The target was a colicin D immunity protein domain-containing protein from Microbacterium: MSDSVSAYNASLVAEIACQYDRRGSGEADLVEFESFVASRVGLFERDGSGVRDATSALVAELEHIRYTSDIEHQEIARAVDGYLVTFARPQTRNGRETALR

The starting binder was a nanobody, numbered here sequentially along its chain: QVQLQESGGGLVQAGGSLRLSCAASGNISNFLGSGWYRQAPGKEREFVAGILYTGFTFYADSVKGRFTISRDNAKNTVYLQMNSLKPEDTAVYYCAVRAYSESNKRRINEYWGQGTQVTVSS

Backbone model:
């Protein structure tokens, strides 16, 4: 997916990945991460990859998880991992391994 | 082990429609997302459409409004409905599926099909 995401947009995805990895595990830390991602949505350019719309959707999903369930870290991780595996450069996937079949 | 098989490709006149399917032969637990990609001769593979485990869909600008990605969770099958086809949509279309590894959830497996040819004649 990296070849359809512009270099500029890829750097923004990398910032999101970095903030996710540095976050604490509490409810206030999730709200802070959500706010960080939301502040970046408008910075994405429309590069044909769909990443801007997907980033907006990630914010909405994090908000939904926070309001509709006790904090389930696996749901949060799954939402973020799905986003990152789709849009992040391989080195930005934060040590997550990808195996080709 | 999981294997993906694309089907539904073929020859169609411009303005026509095709529906591609991407069926998984094994169990896919902890699904993260799937996507369709295409590669025309002499070009790099490009993103076409994607769907996340939440059901959110997103598209390359060149196909938005014409193509629709969907997933049938019960059948472990991802679809690409292609309407208003143009000659420039001619390519081999590949399906990819991403899921956490059952044996190591810190690992994400990415599965690819072998591709299905779509040819749009003018």
């Amino acid at each position: 997916m990296s070849d359809s995401v512009s270099a500029y947009n890829a750097s923004l995805v990398a910032e999101i990945a970095c903030q996710y990895d540095r976050r604490g595990s509490g409810e206030a830390d999730l709200v802070e991460f959500e706010s960080f991602v939301a502040s970046r949505v408008g910075l994405f350019e429309r590069d044909g990859s769909g990443v801007r719309d997907a980033t907006s959707a990630l914010v909405a999903e994090l908000e939904h998880i926070r309001y509709t369930s006790d904090i389930e870290h696996q749901e949060i991780a799954r939402a973020v991992d799905g986003y990152l595996v789709t849009f992040a450069r391989p080195q930005t996937r934060n040590g997550r391994e990808t195996a080709l079949r | 082990q999981v294997q993906l098989q694309e089907s539904g490709g073929g020859l169609v006149q411009a303005g026509g429609s095709l529906r591609l399917s991407c069926a998984a032969s094994g169990n896919i637990s902890n699904f993260l997302g799937s996507g369709w990609y295409r590669q025309a001769p002499g070009k790099e593979r490009e993103f076409v459409a994607g769907i996340l485990y939440t059901g959110f869909t997103f598209y390359a600008d060149s196909v938005k409004g014409r193509f629709t990605i969907s997933r049938d969770n019960a059948k472990n099958t991802v679809y690409l409905q292609m309407n208003s086809l143009k000659p420039e949509d001619t390519a081999v279309y590949y399906c990819a599926v991403r899921a956490y590894s059952e044996s190591n959830k810190r690992r994400i497996n990415e599965y690819w099909g072998q591709g299905t040819q779509v040819t749009v004649s003018s």

The site was mostly helical. The nanobody's CDR1 and CDR2 lay against target residues from D53 to E61 and from R78 to F87, where small and hydrophobic residues sat among charged ones, while CDR3 reached target D81, V85 and the C-terminal tail. Every structure and every effect on binding described here was computed, and none was measured.

The first candidate, L to S at position 32 in CDR1, was predicted to weaken binding. The leucine had rested against target R78, D81 and G82, and with serine the complex could not be modelled reliably. A small polar side chain probably left that stretch of helix poorly covered.

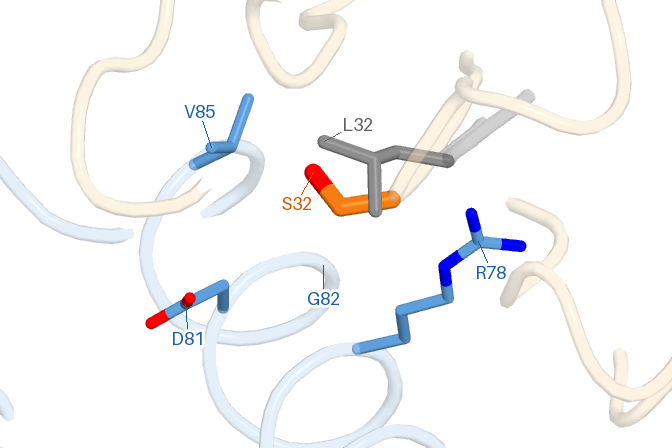
L to S at position 32, with the old side chain in gray, the new one in orange and target R78, D81, G82 and V85 in blue. The close-ups each come from a single predicted structure, whose polar contacts are dashed; some don't hold up in repeat predictions, and the text doesn't count them.

Changing F to L at position 56 in CDR2 was also predicted to weaken binding. The ring had lain across target D53, A54 and A57. No dependable arrangement emerged for the mutant, so it was only an inference that this shallow surface preferred a broad, flat side chain.

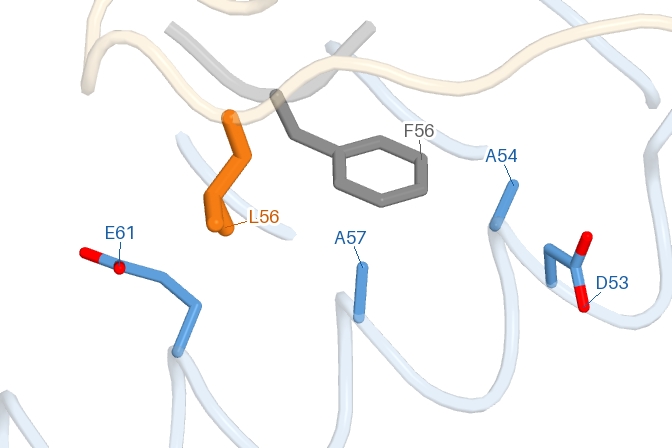
F to L at position 56, beside target D53, A54, A57 and E61.

The mutation of L to F at position 52 was predicted to strengthen binding greatly. Leucine had only grazed target G82 and T86, whereas phenylalanine met A57, E61, G82 and Y83, apparently filling a space between the helices. Nearby contacts shifted too: binder Y53 gained target E75, and binder F56 traded target A57 for A60. This candidate became the parent sequence.

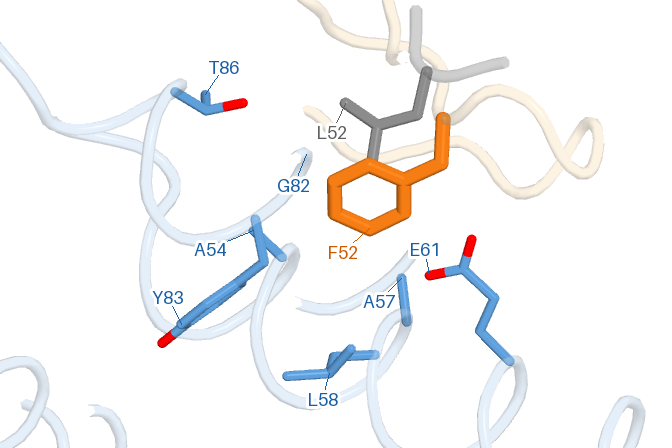
L to F at position 52, among target A57, E61, G82, Y83 and T86.

Replacing R with K at position 98 in CDR3 left predicted binding essentially unchanged, and the arginine was kept. Both side chains leaned on target V85, which suggested that the contact relied on the aliphatic stem they share.

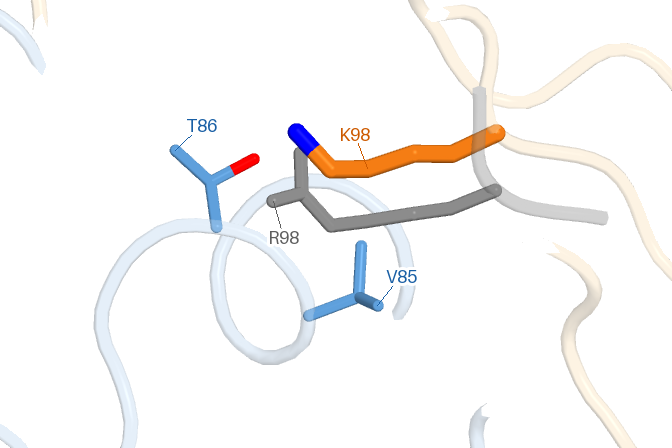
R to K at position 98, near target V85 and T86.

Together, Y to G at position 53 and I to V at position 108 were predicted to weaken binding severely. Glycine gave up the tyrosine's hydrogen bonds to target E75 and its packing against E75, R78 and A79. The valine still touched target V85 and added R96. Losing the ring was the more obvious change, but the pairing did not separate the two effects.

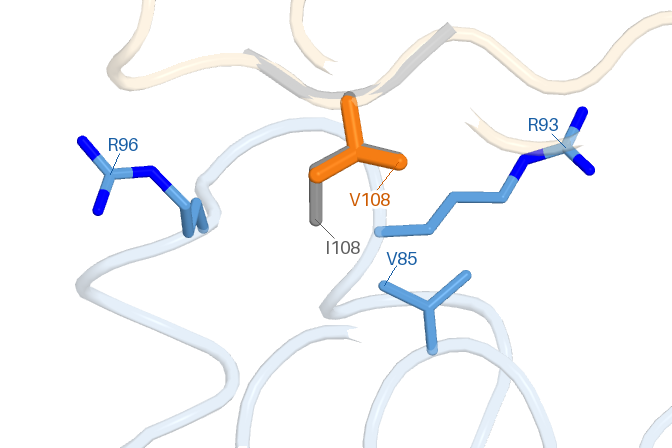
I to V at position 108, with the old binder laid onto the new pose, near target V85, R93 and R96.

Shortening E to D at position 110 was predicted to weaken binding sharply. The glutamate had no stable target contact in the parent sequence, and aspartate merely brushed target T98. Binder F47 lost target S49 and G50, but the contacts at position 110 itself did not explain so large an effect.

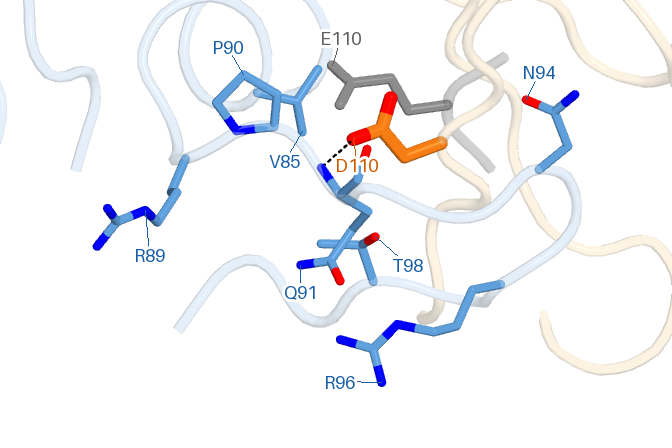
E to D at position 110, with target V85, R89, R96 and T98.

A candidate combining F to V at position 52 with F to Y at position 56 was predicted to bind far more weakly. Valine retained target E61 but no longer reached A57, G82 or Y83, while the tyrosine kept target A60 and E61 and lost H64. Reopening the space between the helices was a plausible cause, although either mutation could have contributed.

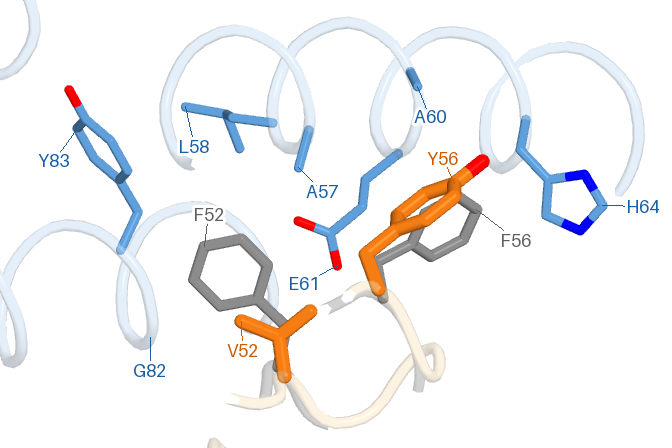
F to V at position 52 and F to Y at position 56, with target A57, A60, E61, H64, G82 and Y83.

With L to Q at position 32, predicted binding weakened greatly. Leucine had contacted target R78 in the parent sequence, and the glutamine variant could not be placed with confidence. Taken with the serine result, this suggested that the position needed a nonpolar surface against the arginine's stem.

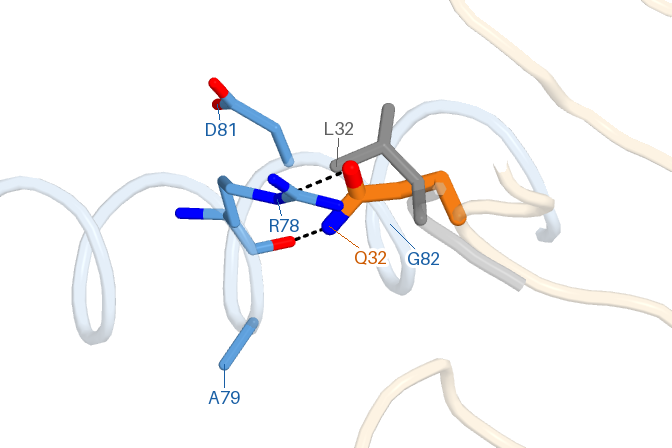
L to Q at position 32, near target R78, A79, D81 and G82.

Changing Y to K at position 100 was predicted to weaken binding substantially. The tyrosine had lain against target R78 and D81 and formed a hydrogen bond to D81. Lysine yielded no trustworthy model of the complex. It could in principle have paired with D81, but it lacked the ring and may have been repelled by R78.

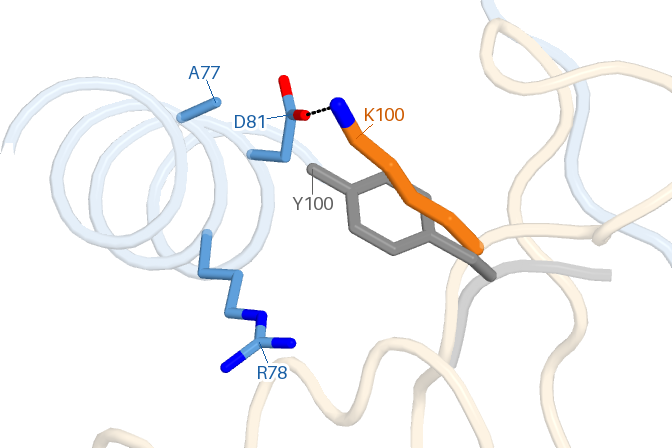
Y to K at position 100, beside target A77, R78 and D81.

The pair of L to F at position 32 and Y to F at position 53 was likewise predicted to weaken binding greatly. Binder F32 reached target D81 and G82 as well as R78, while binder F53 kept its packing but lost the hydrogen bonds to target E75. Binder Y100 also slipped off R78. The missing hydroxyl, the extra bulk at position 32 or both may have been responsible.

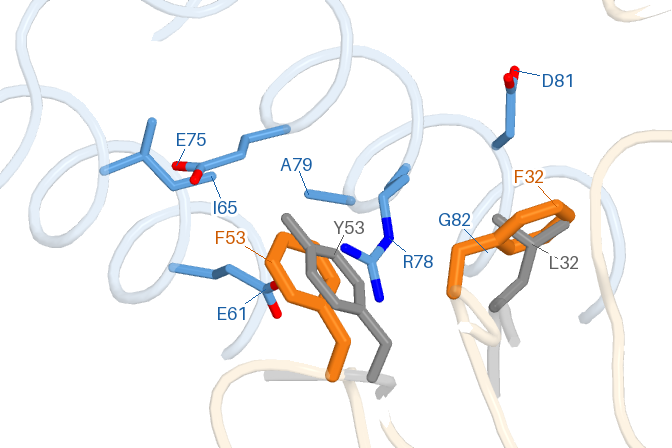
L to F at position 32 and Y to F at position 53, with target E75, R78, A79, D81 and G82.

Predicted binding fell steeply with F to W at position 56 and F to L at position 58. Binder F56 had covered target A60, E61 and H64, and binder F58 had covered target D53 and A54. The double mutant found no convincing orientation, perhaps because enlarging one ring and removing the other spoiled the fit along this helix.

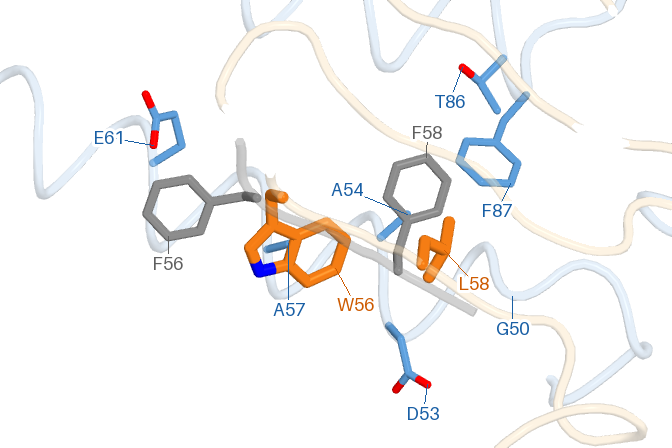
F to W at position 56 and F to L at position 58, with target D53, A54, A57, E61 and F87.

Combining Y to F at position 59 with R to G at position 98 was predicted to weaken binding. Position 59 lost its backbone hydrogen bond to target D53, and glycine abandoned target V85. Since phenylalanine has the same backbone as tyrosine, the lost bond hinted at a shift in how the binder sat, which could not be assigned to either mutation.

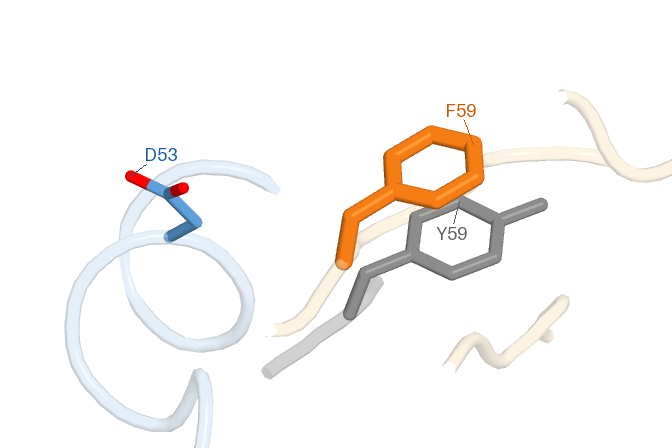
Y to F at position 59, next to target D53.

Combining G to V at position 33 with R to S at position 106 was predicted to strengthen binding, and both mutations entered the parent sequence. Valine settled against target G82, where the absence of a side chain leaves room on the helix; the binder's glycine had made no lasting contact. Neither residue at position 106 engaged the target steadily. The new packing offered a reasonable explanation, but neither mutation was tested alone.

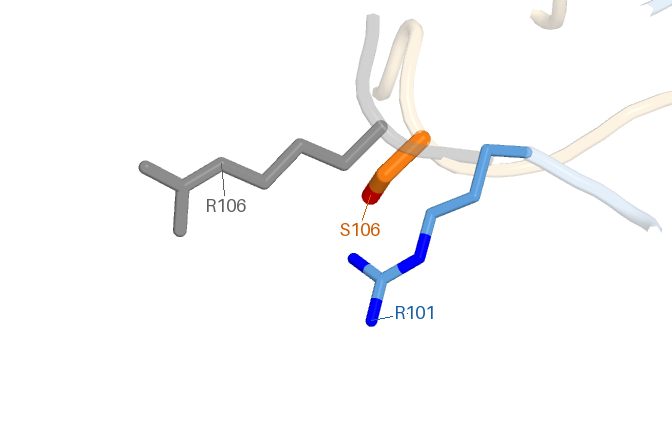
R to S at position 106, with target R101.

Against this new parent sequence, Y to S at position 53 with R to M at position 98 was predicted to weaken binding severely. Methionine preserved the contact with target V85. Serine, however, only skimmed target R78, losing the tyrosine's packing and its hydrogen bond to the backbone of target E75. That again pointed toward the tyrosine without isolating it.

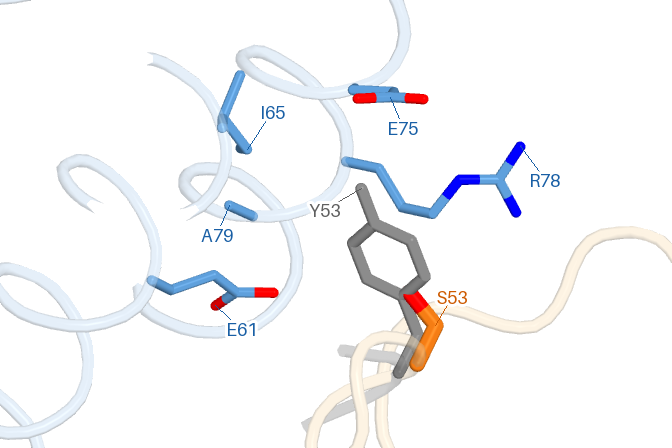
Y to S at position 53, with target E61, I65, E75, R78 and A79.

On its own, I to V at position 108 was predicted to weaken binding greatly. Both residues touched target V85, so the contacts did not account for the cost of a single carbon. The result also cautioned against blaming only position 53 for the earlier pair that included this valine.

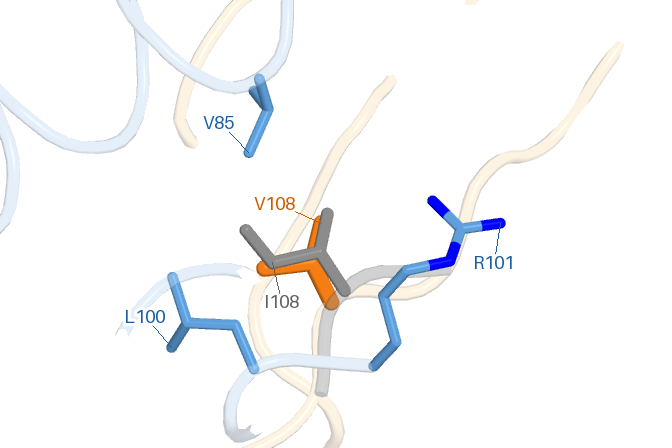
I to V at position 108, near target V85, L100 and R101.

Mutating T to N at position 54 was predicted to weaken binding sharply as well. Asparagine kept both the hydrogen bond and the packing with target E61, but binder F52 lost target A57 and E61 and met A54 instead. The threonine may therefore have helped to seat the neighboring ring.

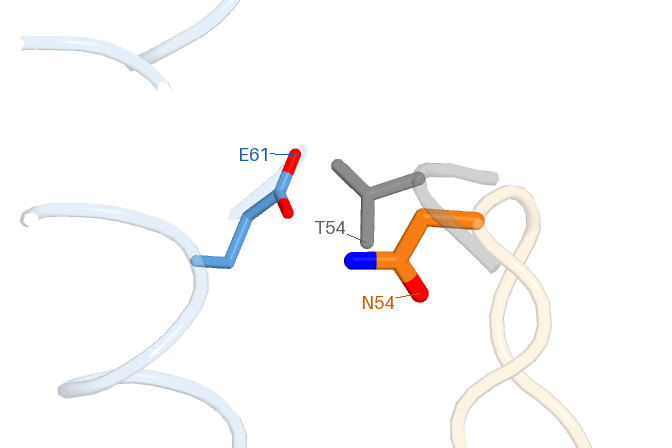
T to N at position 54, beside target E61.

The best design carried L to F at position 52, G to V at position 33 and R to S at position 106. It was predicted to bind far more strongly than the starting nanobody, with moderate confidence in the modelled interface.

Its sequence was: QVQLQESGGGLVQAGGSLRLSCAASGNISNFLVSGWYRQAPGKEREFVAGIFYTGFTFYADSVKGRFTISRDNAKNTVYLQMNSLKPEDTAVYYCAVRAYSESNKSRINEYWGQGTQVTVSS

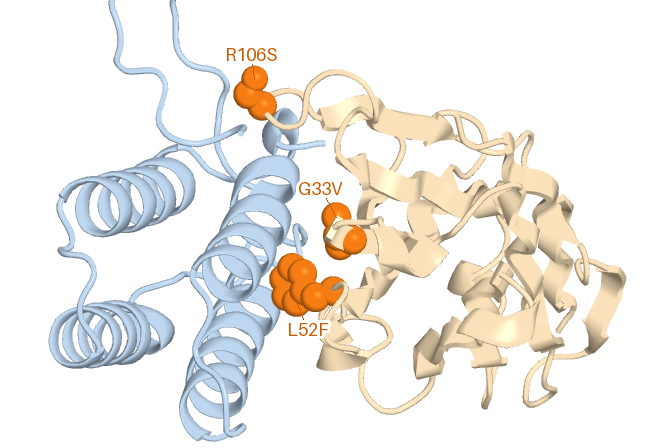
The whole final complex, with the target in pale blue, the binder in pale orange and the side chains that differ from the start as orange spheres.

Overall, the predictions favored a binder that covered the target helices with closely fitted aromatic and aliphatic side chains. The clearest gain came from phenylalanine at position 52, bridging target A57 and E61 to G82 and Y83. Single mutations also supported leucine at 32 against target R78, threonine at 54 against E61, phenylalanine at 56 along that same helix, tyrosine at 100 against R78 and D81, and isoleucine at 108 against V85. Support for valine at 33, tyrosine at 53 and phenylalanine at 58 came only from paired mutations, while position 98 accepted either arginine or lysine. At the edge of the final interface, binder D61 and K64 formed salt bridges with target R46 and D53, respectively, though neither was tested.

The predictions disfavored polar replacements at position 32 and the removal of rings from the interface. They also gave little reason to trust a mutation simply because it was conservative, since valine at 108, aspartate at 110 and asparagine at 54 each carried a large predicted cost.